Nanobody design against antibiotic biosynthesis monooxygenase

The target was antibiotic biosynthesis monooxygenase from a Flavobacteriaceae bacterium.

Target sequence: MHILNITFSVDPSVEEGFVSAVQQQIIPKLDHKSSLLRIHSDANTHPTFGLQIEFDSSSAVRDFKNIGLESIYQQLHTPFPNKWVSFATELEKLIP

Starting nanobody, numbered sequentially along the chain: EVQLVESGGGLVQAGGSLRLSCVASGITISNNIMAWYRQPPGNERDWVATIGRRFTIYADSVKGRFTVSRDNAKNTLYLQMNSLEPEDTATYYCWDFRSDIWGQGTLVTVSS

The two are predicted to dock like this:
């Protein structure tokens, strides 16, 4: 199993709205099992979240990055421009 | 079919007020994330405000002067614009997150 983890650092002024958008509009439209996690770290100055999307293979992750990831970014940009930054990391699950 | 139709634009003197409407059909907007954008003549679309179920956020340039609200019975989103300035001159658009649909826009001209 492979996981695309998208880390978002979000301006506190839009935290509730951003979480709601991901939970109610982004996640339900994904064709993959997914979850939204809060990331706790002393280094984080802004609310930080991980959207984790599950894939059967690394090639499926790569295909999603080409189209699906940009679609997620566009959908979140329009309501929350300049209020968040992100980066994506591919994870491989070593233990079921 | 989802449609958004803006109205209420026009010519107004600086310091004046104007209320824009965005009437939705094909969706119920009461809890939707929706936004107002504006496009000044010869410029790109700029974000104005976003409204959701329990939040409203504004661009710094309009905070304290503009207010977004909804009328659920009329399925209508509003933008109340007070203390208008010439730099507020633009075509104003509404947008709905769920449908990813834009309205056709309504022109606001603020004269000095």
């Amino acid at each position: 199993m492979h996981i695309l983890n998208i880390t978002f650092s979000v301006d506190p002024s839009v935290e509730e709205g951003f979480v709601s958008a991901v939970q109610q509009q982004i996640i339900p439209k994904l064709d993959h099992k997914s979850s939204l996690l809060r990331i706790h770290s002393d280094a984080n100055t802004h609310p930080t979240f991980g959207l984790q999307i599950e894939f059967d293979s690394s090639s499926a992750v790569r295909d999603f990055k080409n189209i699906g990831l940009e679609s997620i970014y566009q959908q979140l940009h329009t309501p929350f421009p300049n209020k968040w930054v992100s980066f994506a990391t591919e994870l491989e699950k070593l233990i079921p | 079919e989802v449609q958004l139709v803006e109205s209420g634009g026009g010519l107004v003197q600086a310091g004046g007020s104007l209320r824009l409407s965005c009437v939705a059909s094909g969706i119920t907007i009461s809890n939707n994330i929706m936004a107002w954008y504006r496009q000044p003549p010869g410029n790109e679309r700029d974000w104005v405000a976003t409204i959701g179920r329990r939040f409203t956020i504004y661009a710094d340039s309009v905070k304290g002067r503009f207010t977004v609200s909804r009328d659920n019975a009329k399925n209508t989103l509003y933008l109340q614009m007070n203390s208008l300035e010439p730099e507020d001159t633009a075509t104003y658009y509404c947008w709905d997150f769920r449908s990813d649909i834009w309205g056709q826009g309504t022109l606001v001209t603020v004269s000095s």

All structures, and all gains or losses in binding, were computed rather than measured.

Step 1 made the substitution T50R in the nanobody's CDR2, where threonine rested against target P79 and hydrogen-bonded to its backbone. Computed binding went down sharply, and the starting design remained the reference, meaning the best design so far. The variant could not be placed reliably on the target. Arginine was probably too long to reproduce the close approach of the threonine hydroxyl.

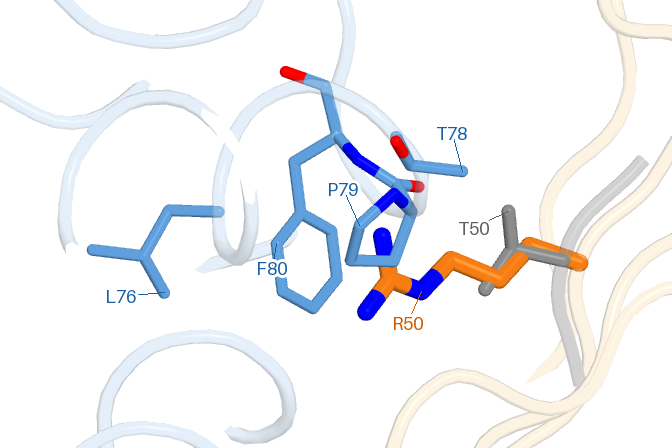
T50R laid onto the earlier design's pose, with the old side chain gray, the new one orange, and target L76, T78, P79 and F80 blue. Here and below, any dashes link polar atoms that lie close in one sampled model; the text counts only contacts that most of the models share.

Step 2 combined T50I, at the same contact with target P79, with R98Y in CDR3, where arginine had a backbone hydrogen bond to target K29. The pair was far inferior by the score and gave no dependable complex. Isoleucine is branched like threonine but has no hydroxyl, so a lost hydrogen bond was a plausible cause, although R98Y could have contributed.

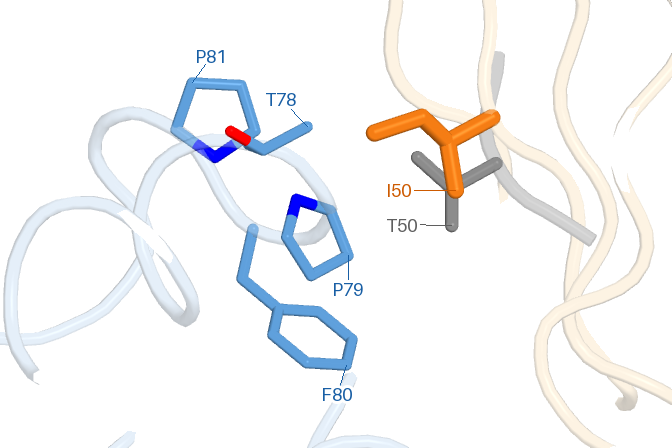
T50I beside target T78, P79, F80 and P81.

Step 3 introduced A35S, R54Y, I57M and W95V. Binder A35 had no steady contact, R54 grazed target E16, I57 lay against target V14 and F80, and W95 covered target T78 and P79. The predicted effect was strongly negative, and the binding mode became uncertain. Shrinking tryptophan to valine may have removed support for the target loop, but no substitution was tested separately.

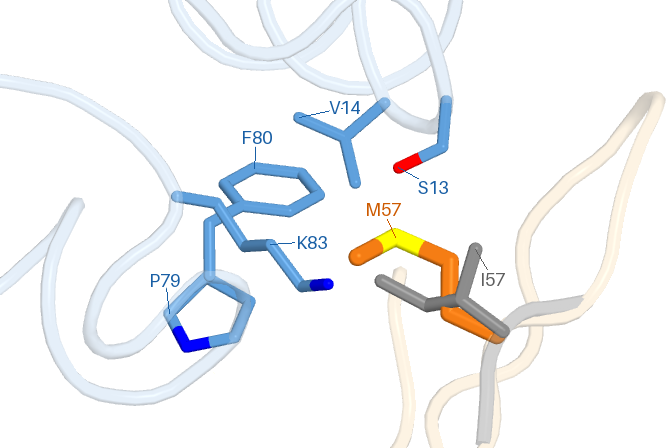
I57M laid onto the earlier design's pose, near target S13, V14, F80 and K83.

Step 4 tried I33Y, T50S, F55W and F97Y. Binder I33 touched target A21, T50 held target P79, F55 met target G17 and F80, and F97 sat among target A21, Q25, I26 and Q75. The set was predicted to be very harmful. No trustworthy structure emerged. Enlarging three contact residues together might have crowded the interface, and serine, while keeping a hydroxyl, lacked threonine's methyl group for packing.

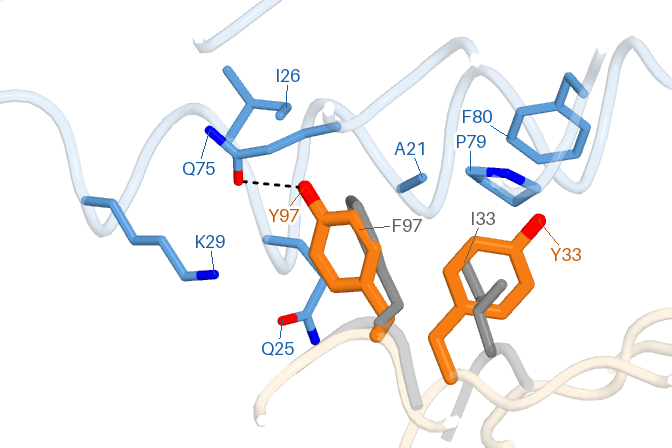
F97Y and I33Y with target A21, Q25, I26, Q75 and P79.

Step 5 made I33H, F55Q, F97L and R98G. The old residues had contacted, in order, target A21, target G17 and F80, the helical surface around target Q25 and Q75, and target K29. Computed binding fell steeply, leaving the nanobody's position unresolved. Polar groups at binder positions 33 and 55 may have weakened nonpolar packing, and glycine may have loosened CDR3.

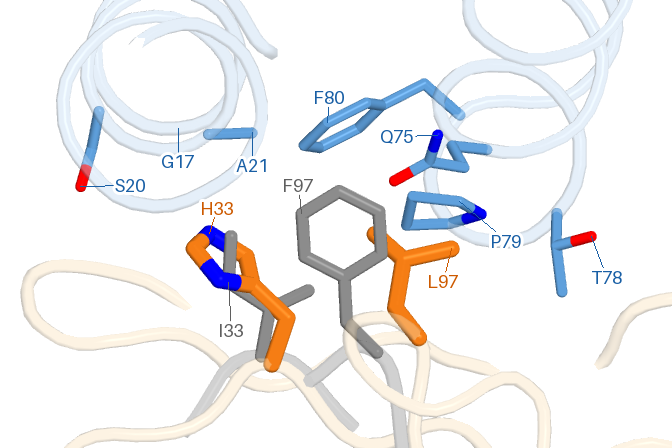
F97L and I33H laid onto the earlier design's pose, near target S20, A21, Q75 and P79.

Step 6 paired R54G with I57G, replacing the arginine that brushed target E16 and the isoleucine against target V14 and F80. The variant was inferior by the score. G54 still skimmed target E16, but G57 made no steady contact. In CDR3, F97 lost target I26 and R98 lost its bond to target K29. Removing the side chain at 57 probably cost packing and may have shifted the whole nanobody.

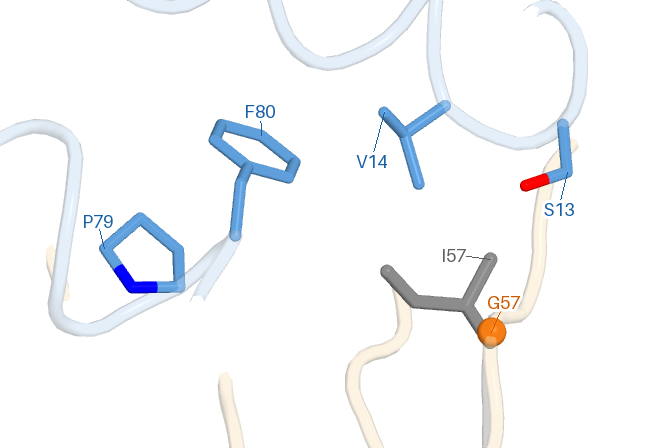
I57G beside target S13, V14, P79 and F80.

Step 7 brought in I33L, R54E, F55W and S99N. Binder I33 had met target A21, R54 had lightly touched target E16, F55 had covered target G17 and F80, and S99 had no regular partner. The predicted effect was large and negative. L33 leaned on target P79 in place of A21, W55 kept the phenylalanine's partners, and E54 and N99 made no steady contacts. Losing target A21 may have mattered, but the contacts did not explain so large a drop.

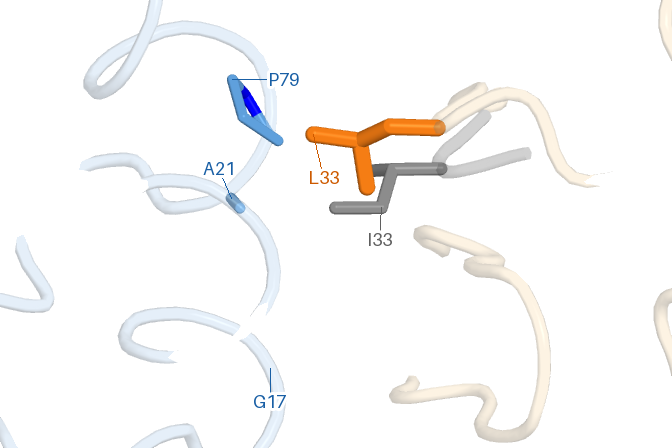
I33L with target G17, A21 and P79.

Step 8 joined T50I, at the hydrogen bond to target P79, with F55L, at the contact with target G17 and F80. Computed binding went far down, and no reliable arrangement was found. The missing hydroxyl was again a likely factor, possibly compounded by the loss of a flat ring over the target's glycine.

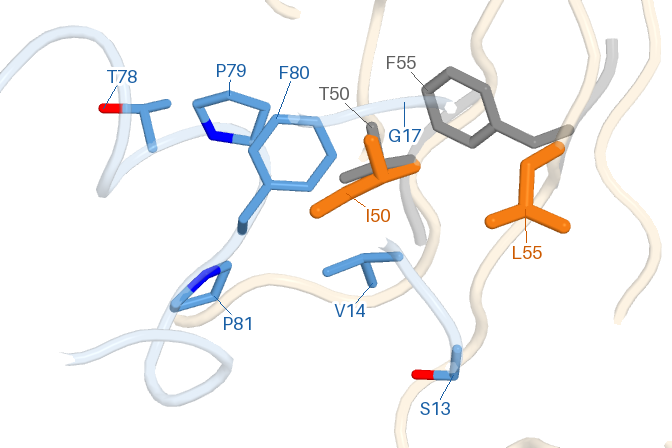
T50I and F55L laid onto the earlier design's pose, near target V14, G17, P79 and F80.

Step 9 tested I33Y and F55N, changing the residue against target A21 and the one against target G17 and F80. This design was much inferior by the score, and its contacts could not be assigned with confidence. Tyrosine may have been too bulky beside the target helix, or asparagine too small and polar to replace the ring.

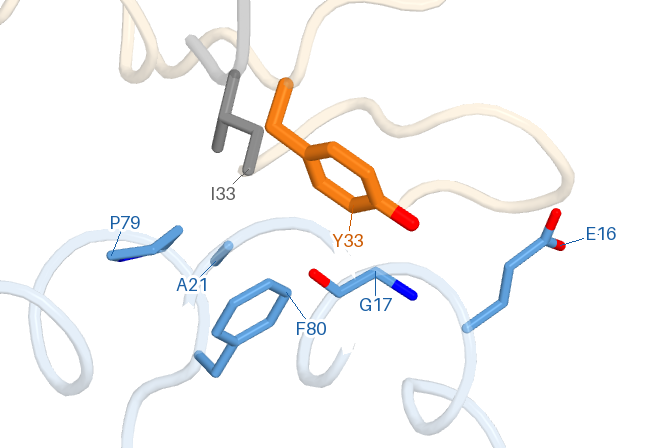
I33Y near target E16, G17, A21, P79 and F80.

Step 10 made F55W and R98K. The phenylalanine had lain on target G17 and F80, and the arginine had its backbone bond to target K29. Computed binding went up, and the design with both substitutions became the reference. W55 kept the old partners and added target E16, while K98 rested against target Q25. A glycine leaves an open patch on a helix, which the broader indole probably covered better, though either substitution could have supplied the gain. F55W had also appeared in steps 4 and 7, suggesting that those losses depended on its companions.

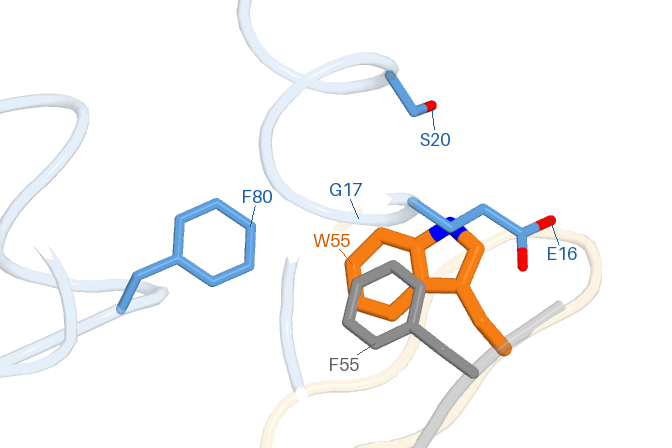
F55W with target E16, G17, S20 and F80.

Step 11 combined I33V and F97W with the reversions W55F and K98R. In the reference, I33 touched target A21, F97 touched target A21, Q25 and Q75, W55 spanned target E16, G17 and F80, and K98 met target Q25. The combination was predicted to be harmful. V33 moved to target P79, F55 lost target E16, and R98 only grazed target Q25 and K29. W97 added target I26, L76 and P79 and a hydrogen bond to target Q75. That wider footprint apparently did not offset the losses elsewhere, or carried a cost of its own.

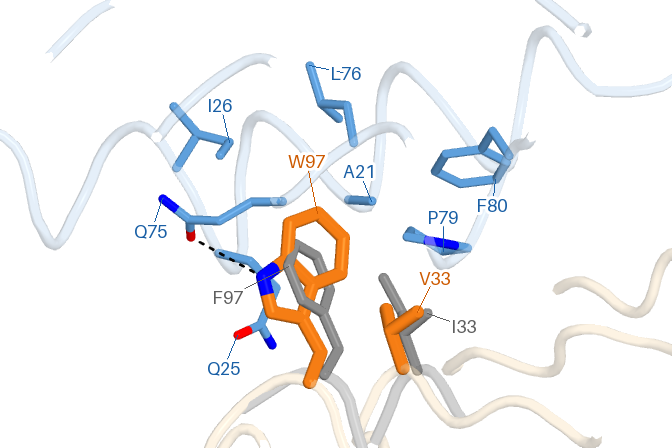
F97W and I33V among target A21, Q25, I26, Q75, L76 and P79.

Step 12 applied W55Y and K98T to the tryptophan over target E16, G17 and F80 and the lysine against target Q25. Computed binding went down. Y55 retained only target G17 and F80, T98 hydrogen-bonded to target Q25, and binder I33 and F97 both gained target P79. As in step 11, a smaller ring at 55 gave up target E16, which may have outweighed the new contacts.

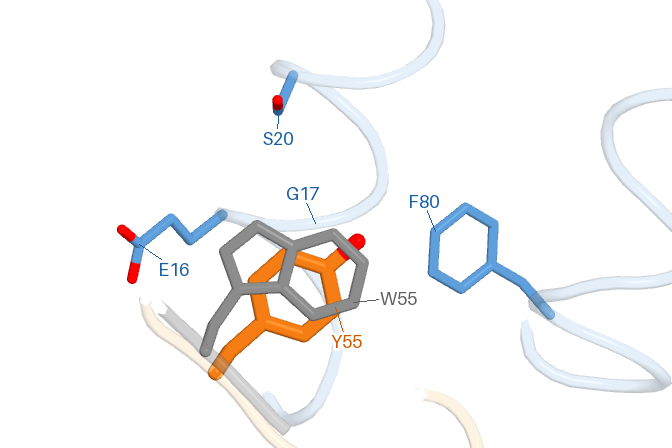
W55Y beside target E16, G17, S20 and F80.

Step 13 made F97M alone, where phenylalanine contacted target A21, Q25 and Q75. The variant was superior by the score and became the reference, carrying W55 and K98 with it. M97 kept those partners and also reached target P79. A flexible, unbranched nonpolar chain probably fitted between the target's helices more easily than a rigid ring.

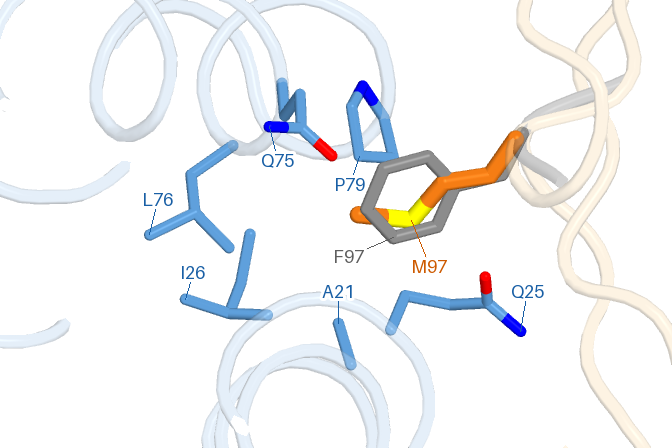
F97M among target A21, Q25, I26, Q75, L76 and P79.

Step 14 introduced T50D and I57N, at the threonine bonded to target P79 and the isoleucine against target V14 and F80. The predicted effect was severely negative, with no credible placement of the nanobody. Charged aspartate cannot donate a hydrogen bond to a backbone carbonyl and is costly to bury, which offered a likely explanation. The share due to I57N was unknown.

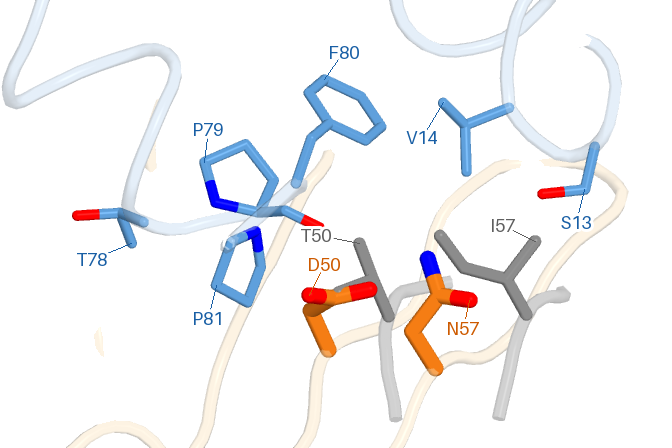
I57N and T50D near target S13, V14, P79 and F80.

Step 15 made T50F alone, again replacing the threonine that held the backbone of target P79. It was predicted to be highly harmful, and the complex was poorly defined. Phenylalanine had no hydroxyl to offer and probably, like arginine, needed more room than the target loop allowed.

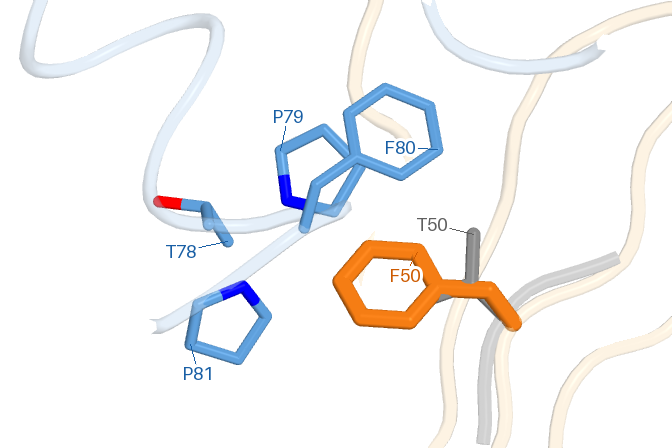
T50F laid onto the earlier design's pose, beside target T78, P79, F80 and P81.

Step 16 paired I33F with K98Y. Binder I33 touched target A21, while K98 in this reference lay against target Q25 and had a backbone bond to target K29. Computed binding dropped a long way. F33 contacted target S20 and A21, and Y98 kept the lysine's interactions, so the contacts did not account for the result. Strain from a bulky ring at 33 was one possibility.

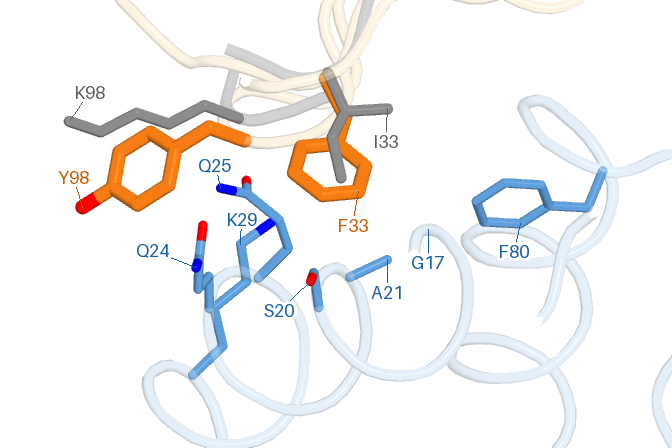
I33F and K98Y with target S20, A21, Q24, Q25 and K29.

Step 17 made N32D, R53K, R54D and I57H. The first three positions had no steady target contact in the reference, and I57 lay against target V14 and F80. The predicted effect was positive, and all four substitutions were kept. H57 still touched target V14 and hydrogen-bonded to the backbone of target S13 and G17. D32 brushed target Q24, K53 had no steady partner, and D54 sat near the like charge of target E16. Elsewhere, binder N31 gained a backbone bond to target Q24, W55 gained packing and a hydrogen bond with target S20, and M97 lost target P79. The new hydrogen bonds plausibly outweighed any repulsion, but no single substitution could be credited.

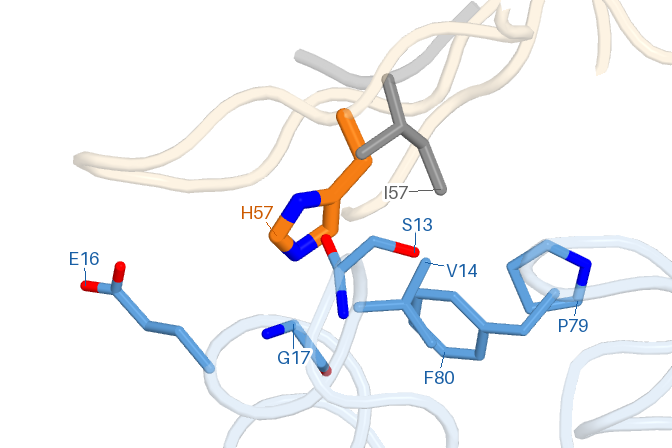
I57H near target S13, V14, E16, G17 and F80.

The design from step 17 was the best overall and far superior to the start by the score. It carried N32D, R53K, R54D, F55W, I57H, F97M and R98K, and its interface was predicted with confidence.

Final sequence: EVQLVESGGGLVQAGGSLRLSCVASGITISNDIMAWYRQPPGNERDWVATIGKDWTHYADSVKGRFTVSRDNAKNTLYLQMNSLEPEDTATYYCWDMKSDIWGQGTLVTVSS

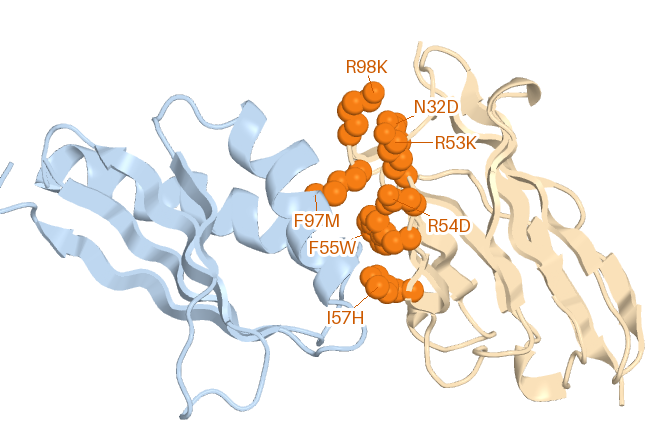
The whole final complex, with the target pale blue, the binder pale orange, and side chains that differ from the start as orange spheres.

The predictions favored a binder that held the target's T78 to P81 segment while covering the neighboring helices. Binder Y37, W47, W95 and W102 surrounded that segment with aromatic rings, and Y37 and T50 hydrogen-bonded to its backbone. Position 50 appeared to need small, hydroxyl-bearing threonine, since every design that replaced it fared far worse, although only arginine and phenylalanine were tested alone.

Along the target helices, the predictions favored binder isoleucine at 33 against target A21, tryptophan at 55 over target G17 and S20, and flexible methionine at 97 among target A21, Q25 and Q75. At binder position 57 they favored histidine, which could both touch target V14 and bond to nearby backbone. Only the methionine was isolated as a gain, and the charged residues at 32, 53, 54 and 98 were carried forward without separate evidence. The changes to avoid, by these predictions, were any of the tested replacements of T50 and, less certainly because they came in combinations, replacing I33, shrinking W95, using a smaller side chain at 55 or removing the one at 57.